# Side-chain swaps in a nanobody against a cupin domain protein

The target is an (S)-ureidoglycine aminohydrolase cupin domain-containing protein from Actinomycetota.

Target sequence: MSHPPVVASTWQSLFDRLEDWGLKPGADSGTPMTRGCVLKTWQNVETGLWECTPGGWTVEDRPDEESVIILAGRARVTDADGTVNVISEGSTVVFPRGWYGRWDVEETIVKYYVSIR

Starting nanobody, numbered sequentially along the chain: EVQLVESGGGLVQAGESLRLSCAASGSFFSASYAGWYRQPPGKQREGVAAIDEKYYTGYAESVKGRFAISKANAKNTVYLQMNSLRPEDTAVYYCKVRLGDTSYWGQGTQVTVSS

The predicted pose of the binder on its target:
């Protein structure tokens, strides 16, 4: 039996599917709140949408490879060497496994992600 | 397949402490999220505290410095220590665990703080 593709005509149409994923653990700035929607999982891969309100946190030894396109909002991503990348609607980012850095969300972020553990 | 059983709620006076417990059937140490929510009378449910698999924690602004979340993976239990309770903390408190794409909720435990 074949499985149909997962289709959303616009990413905004998925807002009704966003579920409360809770407070962002490890936040050291603000009180970021997250919502999420898993679109598909298979083996060690997950893809979906993630929303996060303003706040900041450190990332230590990232457990997955993550490919991202930013659909809305604005954030600063700071690498371990202090290099800052500003990301906003249209930005594409790949976070490698083992990455050390930080996120600072300035305007509520919405991202489409593919996570590979 | 995961069941959550909350305990430790009750009636206390302002300034007192309570410790809530949430025991999980099965293991949740691999969970990406475990935490506590509350629903005050006549209000929407709100997040209170969260803890991840690396023991990093997060708190709502209204409870920072007063509440502490912790977990004991060997006991499959998450805790909420609530100190310096205020009447505004009166709510039904819920435990939540997210495993993969599935969330599990406890039944809730009432906390009532009288002035």
């Amino acid at each position: 039996m074949s499985h149909p593709p997962v289709v959303a005509s616009t990413w905004q149409s998925l807002f009704d599917r966003l579920e409360d994923w809770g407070l962002k653990p490890g936040a050291d700035s603000g009180t970021p709140m997250t919502r999420g929607c898993v679109l598909k999982t298979w083996q060690n891969v997950e893809t979906g949408l993630w929303e996060c309100t303003p706040g900041g946190w450190t990332v230590e030894d990232r457990p997955d490879e993550e490919s991202v396109i930013i659909l809305a909002g604005r954030a600063r991503v700071t690498d371990a060497d202090g290099t800052v990348n500003v990301i906003s609607e249209g930005s594409t980012v790949v976070f490698p496994r083992g990455w050390y850095g930080r996120w600072d969300v300035e305007e509520t972020i919405v991202k489409y992600y593919v996570s590979i553990r | 397949e995961v069941q959550l059983v909350e305990s430790g709620g009750g009636l206390v006076q302002a300034g007192e402490s309570l410790r809530l417990s949430c025991a999980a059937s099965g293991s949740f140490f691999s969970a990406s999220y475990a935490g506590w929510y509350r629903q005050p009378p006549g209000k929407q449910r709100e997040g209170v505290a969260a803890i991840d698999e690396k023991y990093y924690t997060g708190y709502a602004e209204s409870v920072k410095g007063r509440f502490a979340i912790s977990k004991a993976n060997a006991k499959n239990t998450v805790y909420l220590q609530m100190n310096s309770l205020r009447p505004e903390d009166t709510a039904v408190y819920y435990c939540k665990v997210r495993l993969g794409d599935t969330s599990y909720w406890g039944q809730g435990t009432q906390v009532t703080v009288s002035s």

All structures and binding effects described here are computed, and none has been measured.

Variant 1. Y33F removes the hydroxyl from the binder's Tyr33, a CDR1 residue that rests against the target's Trp21 and Gly22. Predicted affinity is essentially unchanged, and the starting nanobody remains the best design so far. Phe33 lies against the same residues, which suggests that the ring does the work at this stage and the hydroxyl adds little.

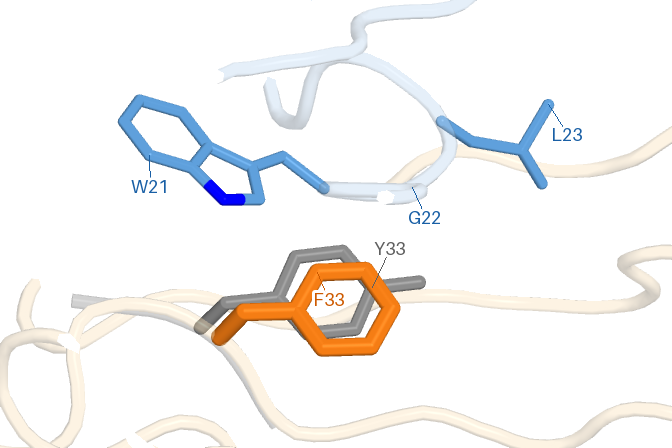
Y33F beside the target's Trp21, Gly22 and Leu23, with the old side chain in gray, the new one in orange and target residues in blue. Here and below, any dashes link polar atoms that lie close in one sampled model; some don't hold up in repeat predictions, and the text doesn't count them.

Variant 2. Y59F/R98G changes the binder's Tyr59 in CDR2, which only grazes the target's Leu23 and Thr31, and Arg98 in CDR3, which leans on the target's Trp21. Predicted affinity falls sharply, and the variant cannot be placed reliably on the target. Deleting the arginine side chain is the more drastic change, but this pair cannot separate the two effects.

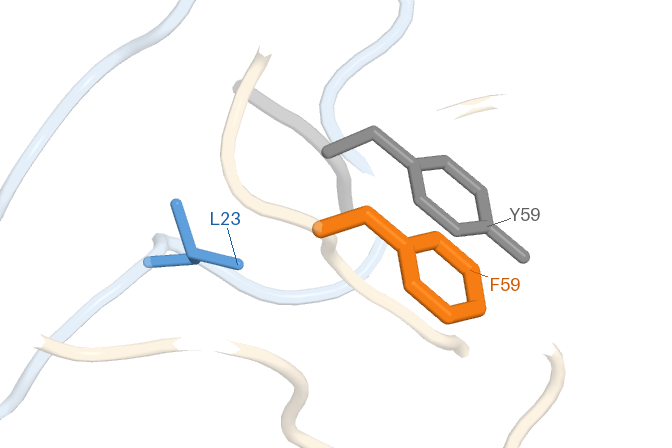
Y59F, shown with the target's Leu23.

Variant 3. K54Y/R98V replaces the binder's Lys54 in CDR2, which hydrogen-bonds to the backbone of the target's Glu60 and Asp61, and again Arg98, the partner of Trp21. The pair is expected to hurt badly. No trustworthy binding geometry emerges. Tyrosine lacks lysine's flexible, charged tip and valine lacks arginine's reach, so either loss could matter.

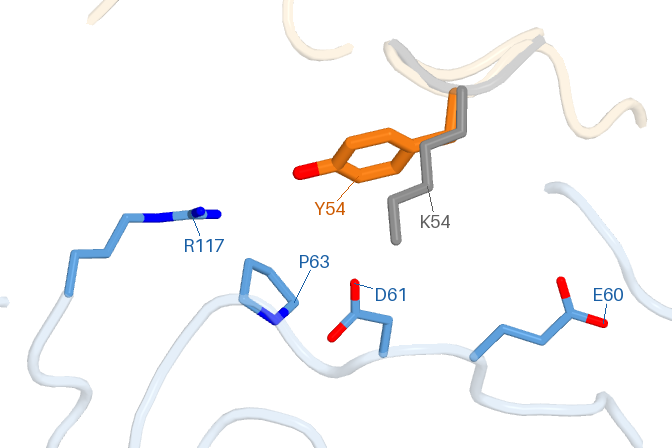
K54Y with the target's Glu60, Asp61, Pro63 and Arg117, the variant overlaid on the earlier design's pose.

Variant 4. Y33M/Y56V removes two aromatic rings from the binder. Tyr33 covers the target's Trp21 and Gly22, while Tyr56 in CDR2 lies along Pro25 and Gly26 and hydrogen-bonds to Glu60. The result is a steep fall in predicted affinity. The modelled complex is too uncertain to show new contacts, and neither swap can be singled out from this variant alone.

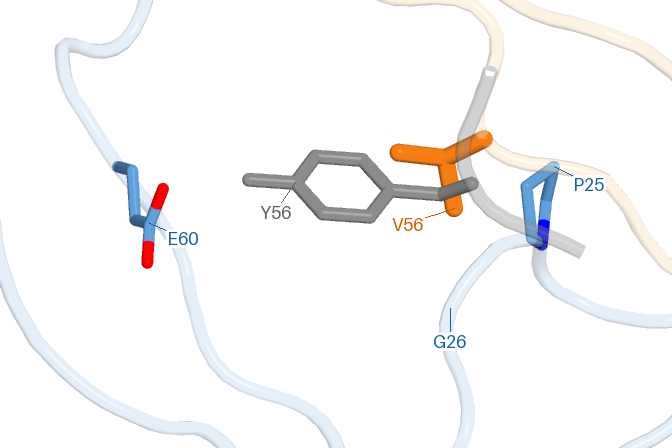
Y56V near the target's Pro25, Gly26 and Glu60.

Variant 5. G58Q/R98I puts glutamine at the binder's Gly58, a CDR2 position that skims the target from Leu23 to Gly26, and isoleucine in place of Arg98 against Trp21. Predicted affinity again falls a long way, with no dependable placement. Glutamine might crowd the target, but every variant that has lost Arg98 so far has fared this way, so the two explanations remain tangled.

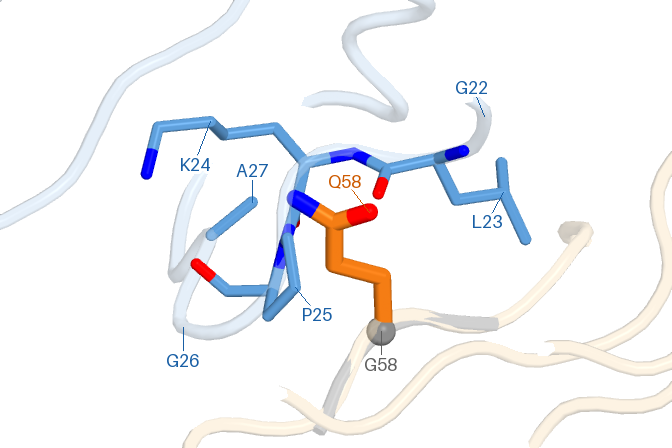
G58Q beside the target's Gly22 through Ala27, the variant overlaid on the earlier design's pose.

Variant 6. Y33G strips the binder's Tyr33 of the whole side chain that meets the target's Trp21 and Gly22. This swap is expected to hurt. Gly33 makes no lasting contact with the target. Since phenylalanine was tolerated, the likely cost is the lost ring surface, perhaps along with the extra flexibility that glycine gives a loop.

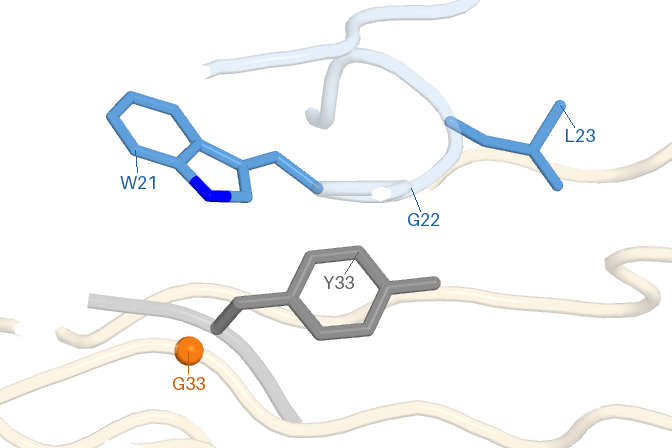
Y33G with the target's Trp21, Gly22 and Leu23.

Variant 7. R98I now appears alone, changing the binder's Arg98 where it meets the target's Trp21. Predicted affinity falls steeply, and the nanobody finds no convincing position. A hydrophobic side chain is evidently not enough. Arginine can lay its long chain and flat, positive end over a tryptophan ring, which isoleucine cannot imitate. This swap could account for variant 5 by itself, leaving the effect of G58Q unknown.

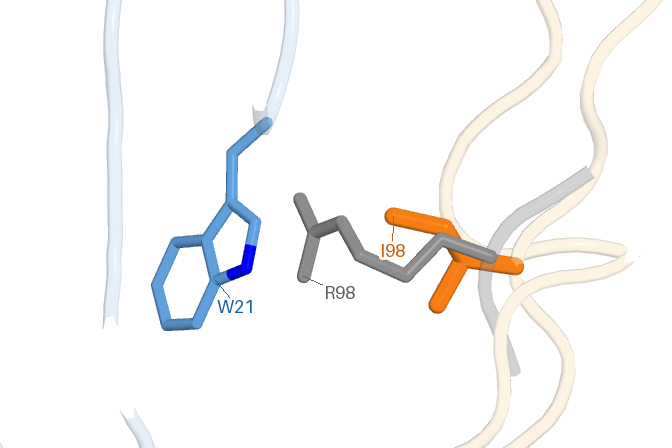
R98I beside the target's Trp21, the variant overlaid on the earlier design's pose.

Variant 8. Y56V is also tried alone, shrinking the binder's Tyr56, which touches the target's Pro25, Gly26 and Glu60. Predicted affinity holds about level, and the swap is not kept. Val56 retains only the Pro25 contact. Elsewhere, the binder's Glu61 gains contacts with the target's Gly30 and Thr31, possibly in compensation, while the binder's Asp101 leaves Val38. The fall in variant 4 therefore points to Y33M or to the combination.

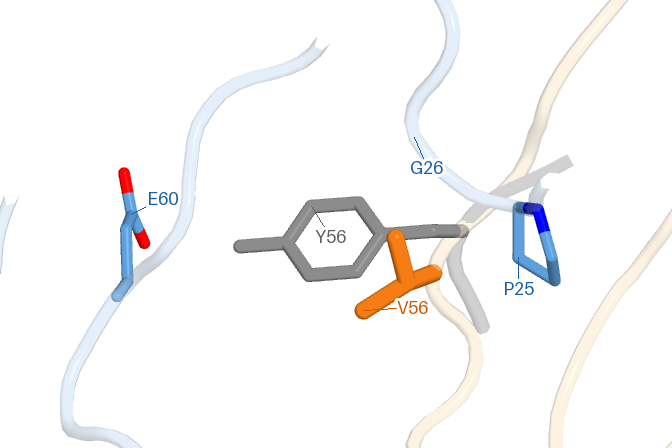
Y56V with the target's Pro25, Gly26 and Glu60.

Variant 9. R98P places proline at the binder's Arg98, the CDR3 contact with the target's Trp21. It is expected to hurt severely. Once more, no reliable complex is obtained. Proline may distort the loop, but the simpler reading, shared with glycine, valine and isoleucine, is that it cannot replace arginine's hold on the tryptophan.

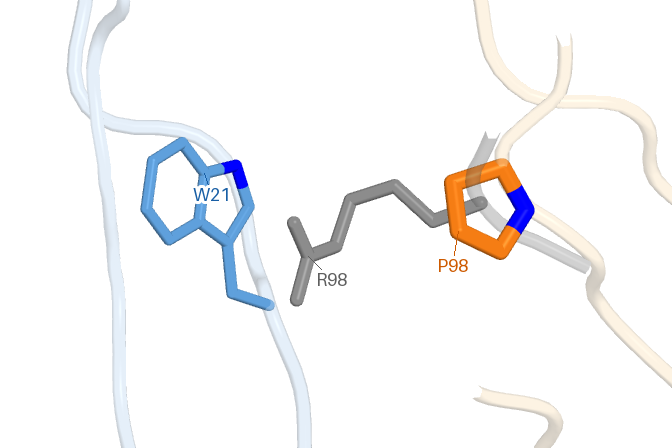
R98P beside the target's Trp21, the variant overlaid on the earlier design's pose.

Variant 10. Y59R puts a positive charge at the binder's Tyr59, which brushes the target's Leu23 and Thr31. Predicted affinity falls. Arg59 makes only faint contact with Leu23 and Gly30. The binder's Glu61 gains a hold on Gly30, but its Tyr56 no longer lies against Pro25 and Gly26. The swap may shift how CDR2 sits, so even a residue with little direct contact can matter.

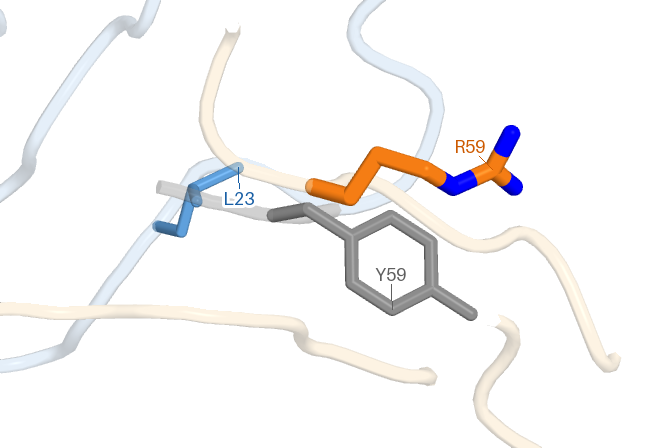
Y59R, shown with the target's Leu23.

Variant 11. K96N shortens and neutralizes the binder's Lys96 in CDR3, which hydrogen-bonds to the backbone of the target's Asp20. The swap is expected to hurt, and the binding geometry becomes uncertain. Asparagine can donate hydrogen bonds, but it probably falls short of this backbone, and it offers no positive charge near the acidic residue.

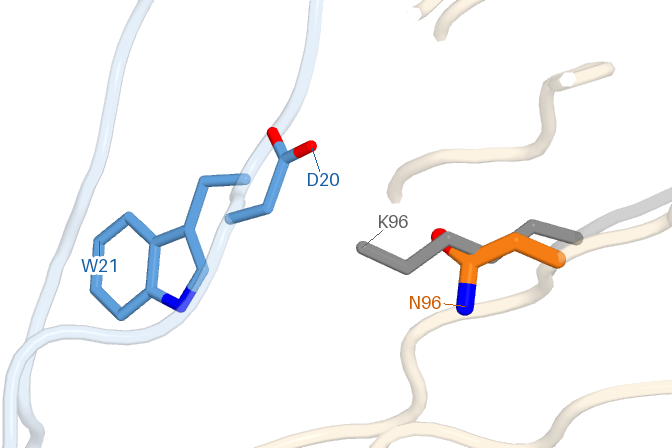
K96N near the target's Asp20 and Trp21.

Variant 12. Y33L/K54H changes the binder's Tyr33, over the target's Trp21 and Gly22, and Lys54, which reaches the backbone of Glu60 and Asp61. A large fall in predicted affinity follows, with no credible arrangement of the two proteins. Leucine has no flat ring, and histidine is shorter than lysine and mostly uncharged. Either could be responsible.

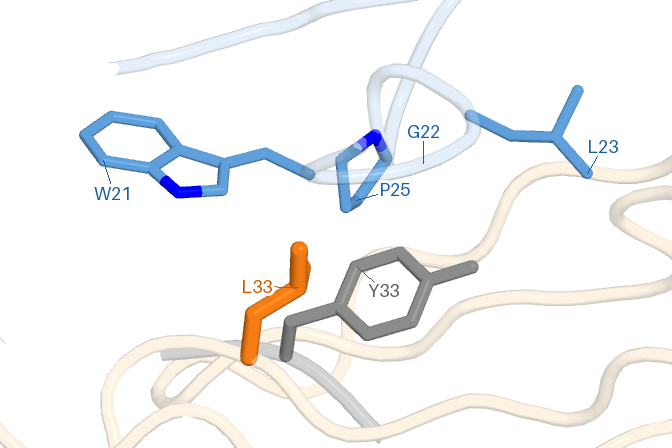
Y33L with the target's Trp21, Gly22, Leu23 and Pro25.

Variant 13. S32K lengthens the binder's Ser32, a CDR1 residue with no persistent target contact. Predicted affinity rises, making this the best design so far. Lys32 forms a salt bridge with the target's Glu46. The likely benefit is that a long, positive side chain reaches an acidic group that serine could not, without giving up a contact of its own.

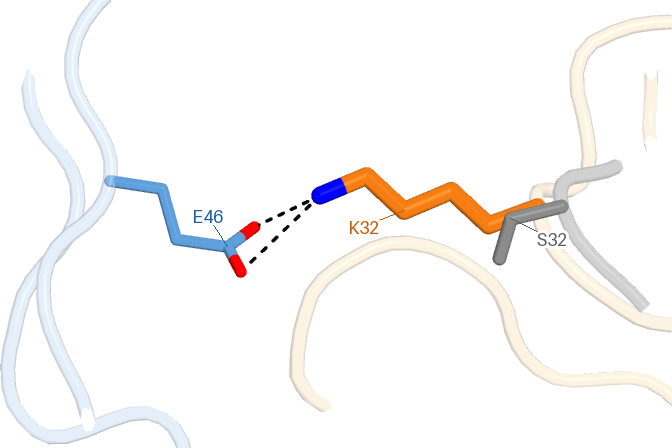
S32K, shown with the target's Glu46.

Variant 14. G58A, made on the design carrying S32K, adds a methyl group to the binder's Gly58, which lightly touches the target from Leu23 to Gly26. It is expected to help and is carried forward. Ala58 nestles against Leu23, while the binder's Ala50 loses its contact with that residue. Since one contact replaces another, the gain may come from a snugger fit or a steadier CDR2 backbone.

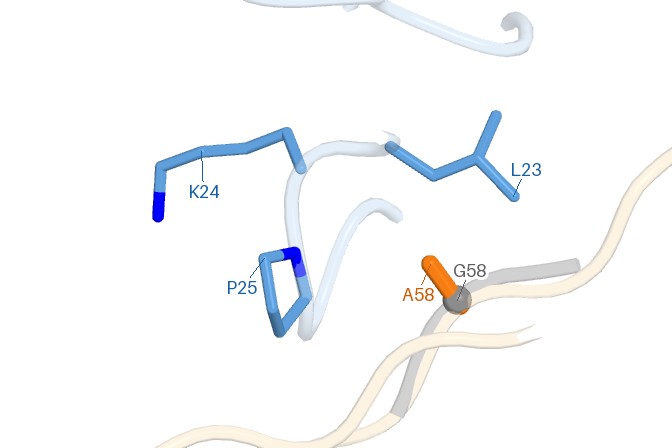
G58A beside the target's Leu23, Lys24 and Pro25.

Variant 15. G100S gives a small polar side chain to the binder's Gly100 in CDR3, which just reaches the target's Val38 and Glu46. Predicted affinity rises again, and the swap joins S32K and G58A in the best design so far. Ser100 hydrogen-bonds to Glu46, whose carboxylate is a good acceptor for a hydroxyl. The binder's Tyr33 also gains a hydrogen bond to the Leu23 backbone and contact with Pro25, so the benefit may extend beyond the swapped residue.

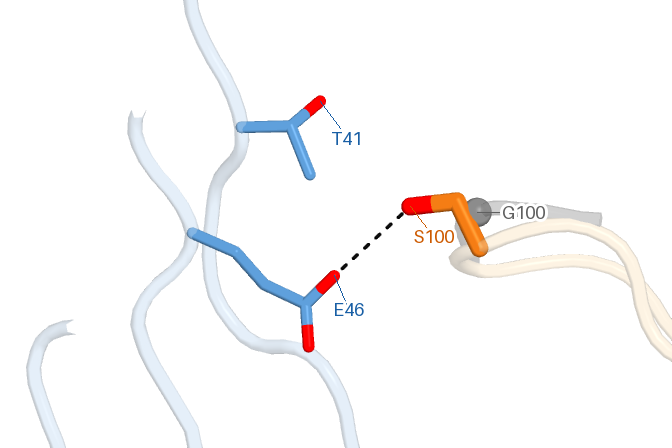
G100S near the target's Thr41 and Glu46.

Variant 16. E53H/D101G removes two acidic side chains from the binder. In the best design so far, Glu53 in CDR2 forms a salt bridge with the target's Arg117, and Asp101 in CDR3 rests against Val38. Together the swaps are expected to hurt greatly. The nanobody is modelled in a different orientation, with His53 against Trp21 and hydrogen-bonded to Glu46, and the Gly101 backbone hydrogen-bonded to Asp20. These contacts apparently do not make up for the old arrangement, though neither swap can be blamed alone.

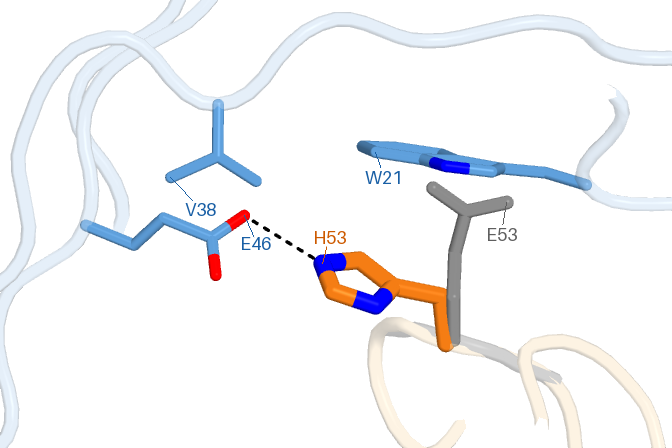
E53H with the target's Trp21, Val38 and Glu46, the old binder overlaid on the new pose.

Variant 17. S103L enlarges the binder's Ser103, a CDR3 residue in marginal contact with the target's Glu19. Predicted affinity hardly moves, so the swap is left behind. Leu103 sits against Glu19 and Trp21, and the binder's Lys96 gains a salt bridge with Asp20. The contacts do not explain why these additions bring no clear benefit.

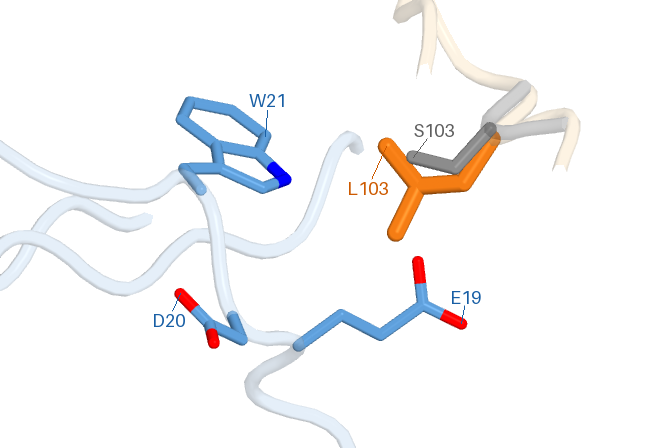
S103L beside the target's Glu19, Asp20 and Trp21.

Variant 18. Y33W/D101A enlarges the binder's Tyr33, which by now touches the target's Trp21, Gly22 and Pro25 and hydrogen-bonds to the Leu23 backbone, and trims Asp101 beside Val38. Predicted affinity rises, and both swaps are kept. Trp33 preserves those contacts and adds a hydrogen bond to the Trp21 backbone. Ala101 still touches Val38, and the binder's Ala50 regains Leu23. A broader ring may cover this patch better, and alanine may suit a nonpolar neighbor better than aspartate, but their contributions cannot be separated.

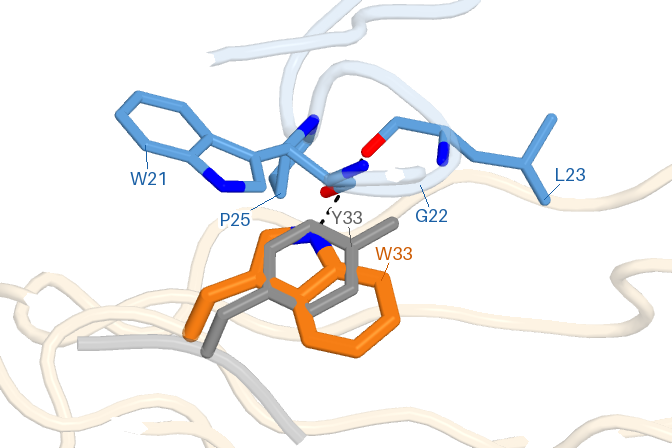
Y33W with the target's Trp21, Gly22, Leu23 and Pro25.

The best design overall carries S32K/Y33W/G58A/G100S/D101A. Its interface is modelled with confidence, and its predicted affinity is far above that of the starting nanobody.

Final sequence: EVQLVESGGGLVQAGESLRLSCAASGSFFSAKWAGWYRQPPGKQREGVAAIDEKYYTAYAESVKGRFAISKANAKNTVYLQMNSLRPEDTAVYYCKVRLSATSYWGQGTQVTVSS

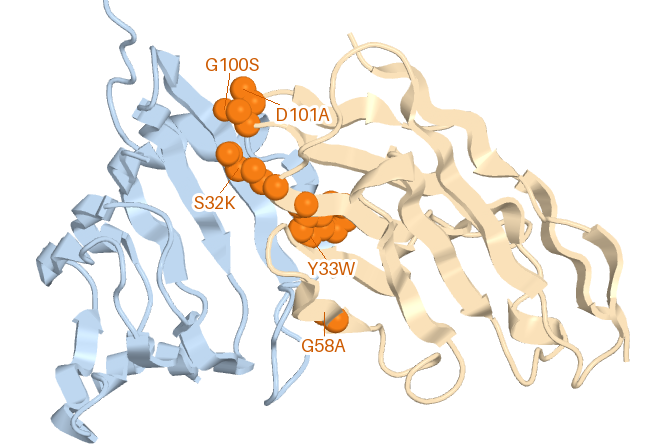
The final complex, with the target in pale blue, the binder in pale orange and the side chains that differ from the start as orange spheres.

The predictions favor a binder built around the target's stretch from Asp20 to Gly26. The clearest preferences are for arginine at binder position 98, against Trp21, and an aromatic ring at 33, where tryptophan features in the best design. Lysine is favored at 96 for the Asp20 backbone. Along the same stretch, the binder's Tyr37 hydrogen-bonds to Asp20, Asp52 touches Pro25 and Thr57 pairs with the Gly26 backbone, though none of these was varied.

Around this core, the predictions favor small side chains: alanine at 58 near the target's Leu23, serine at 100 as a donor to Glu46 and, less certainly, alanine at 101 beside Val38. Lysine at 32 is also favored, although in the final model its salt bridge to Glu46 is no longer evident and it lies near the like-charged Arg117. The binder's Glu53, paired with Arg117, and Lys54, bonded to the backbone of Glu60 and Asp61, seem worth retaining, though both were changed only alongside other swaps. Position 56 tolerates valine, and 103 tolerates leucine.

The changes that the predictions weigh against are replacing Arg98 with a short or nonpolar residue, giving up the ring at 33, shortening Lys96 to asparagine and placing arginine at 59.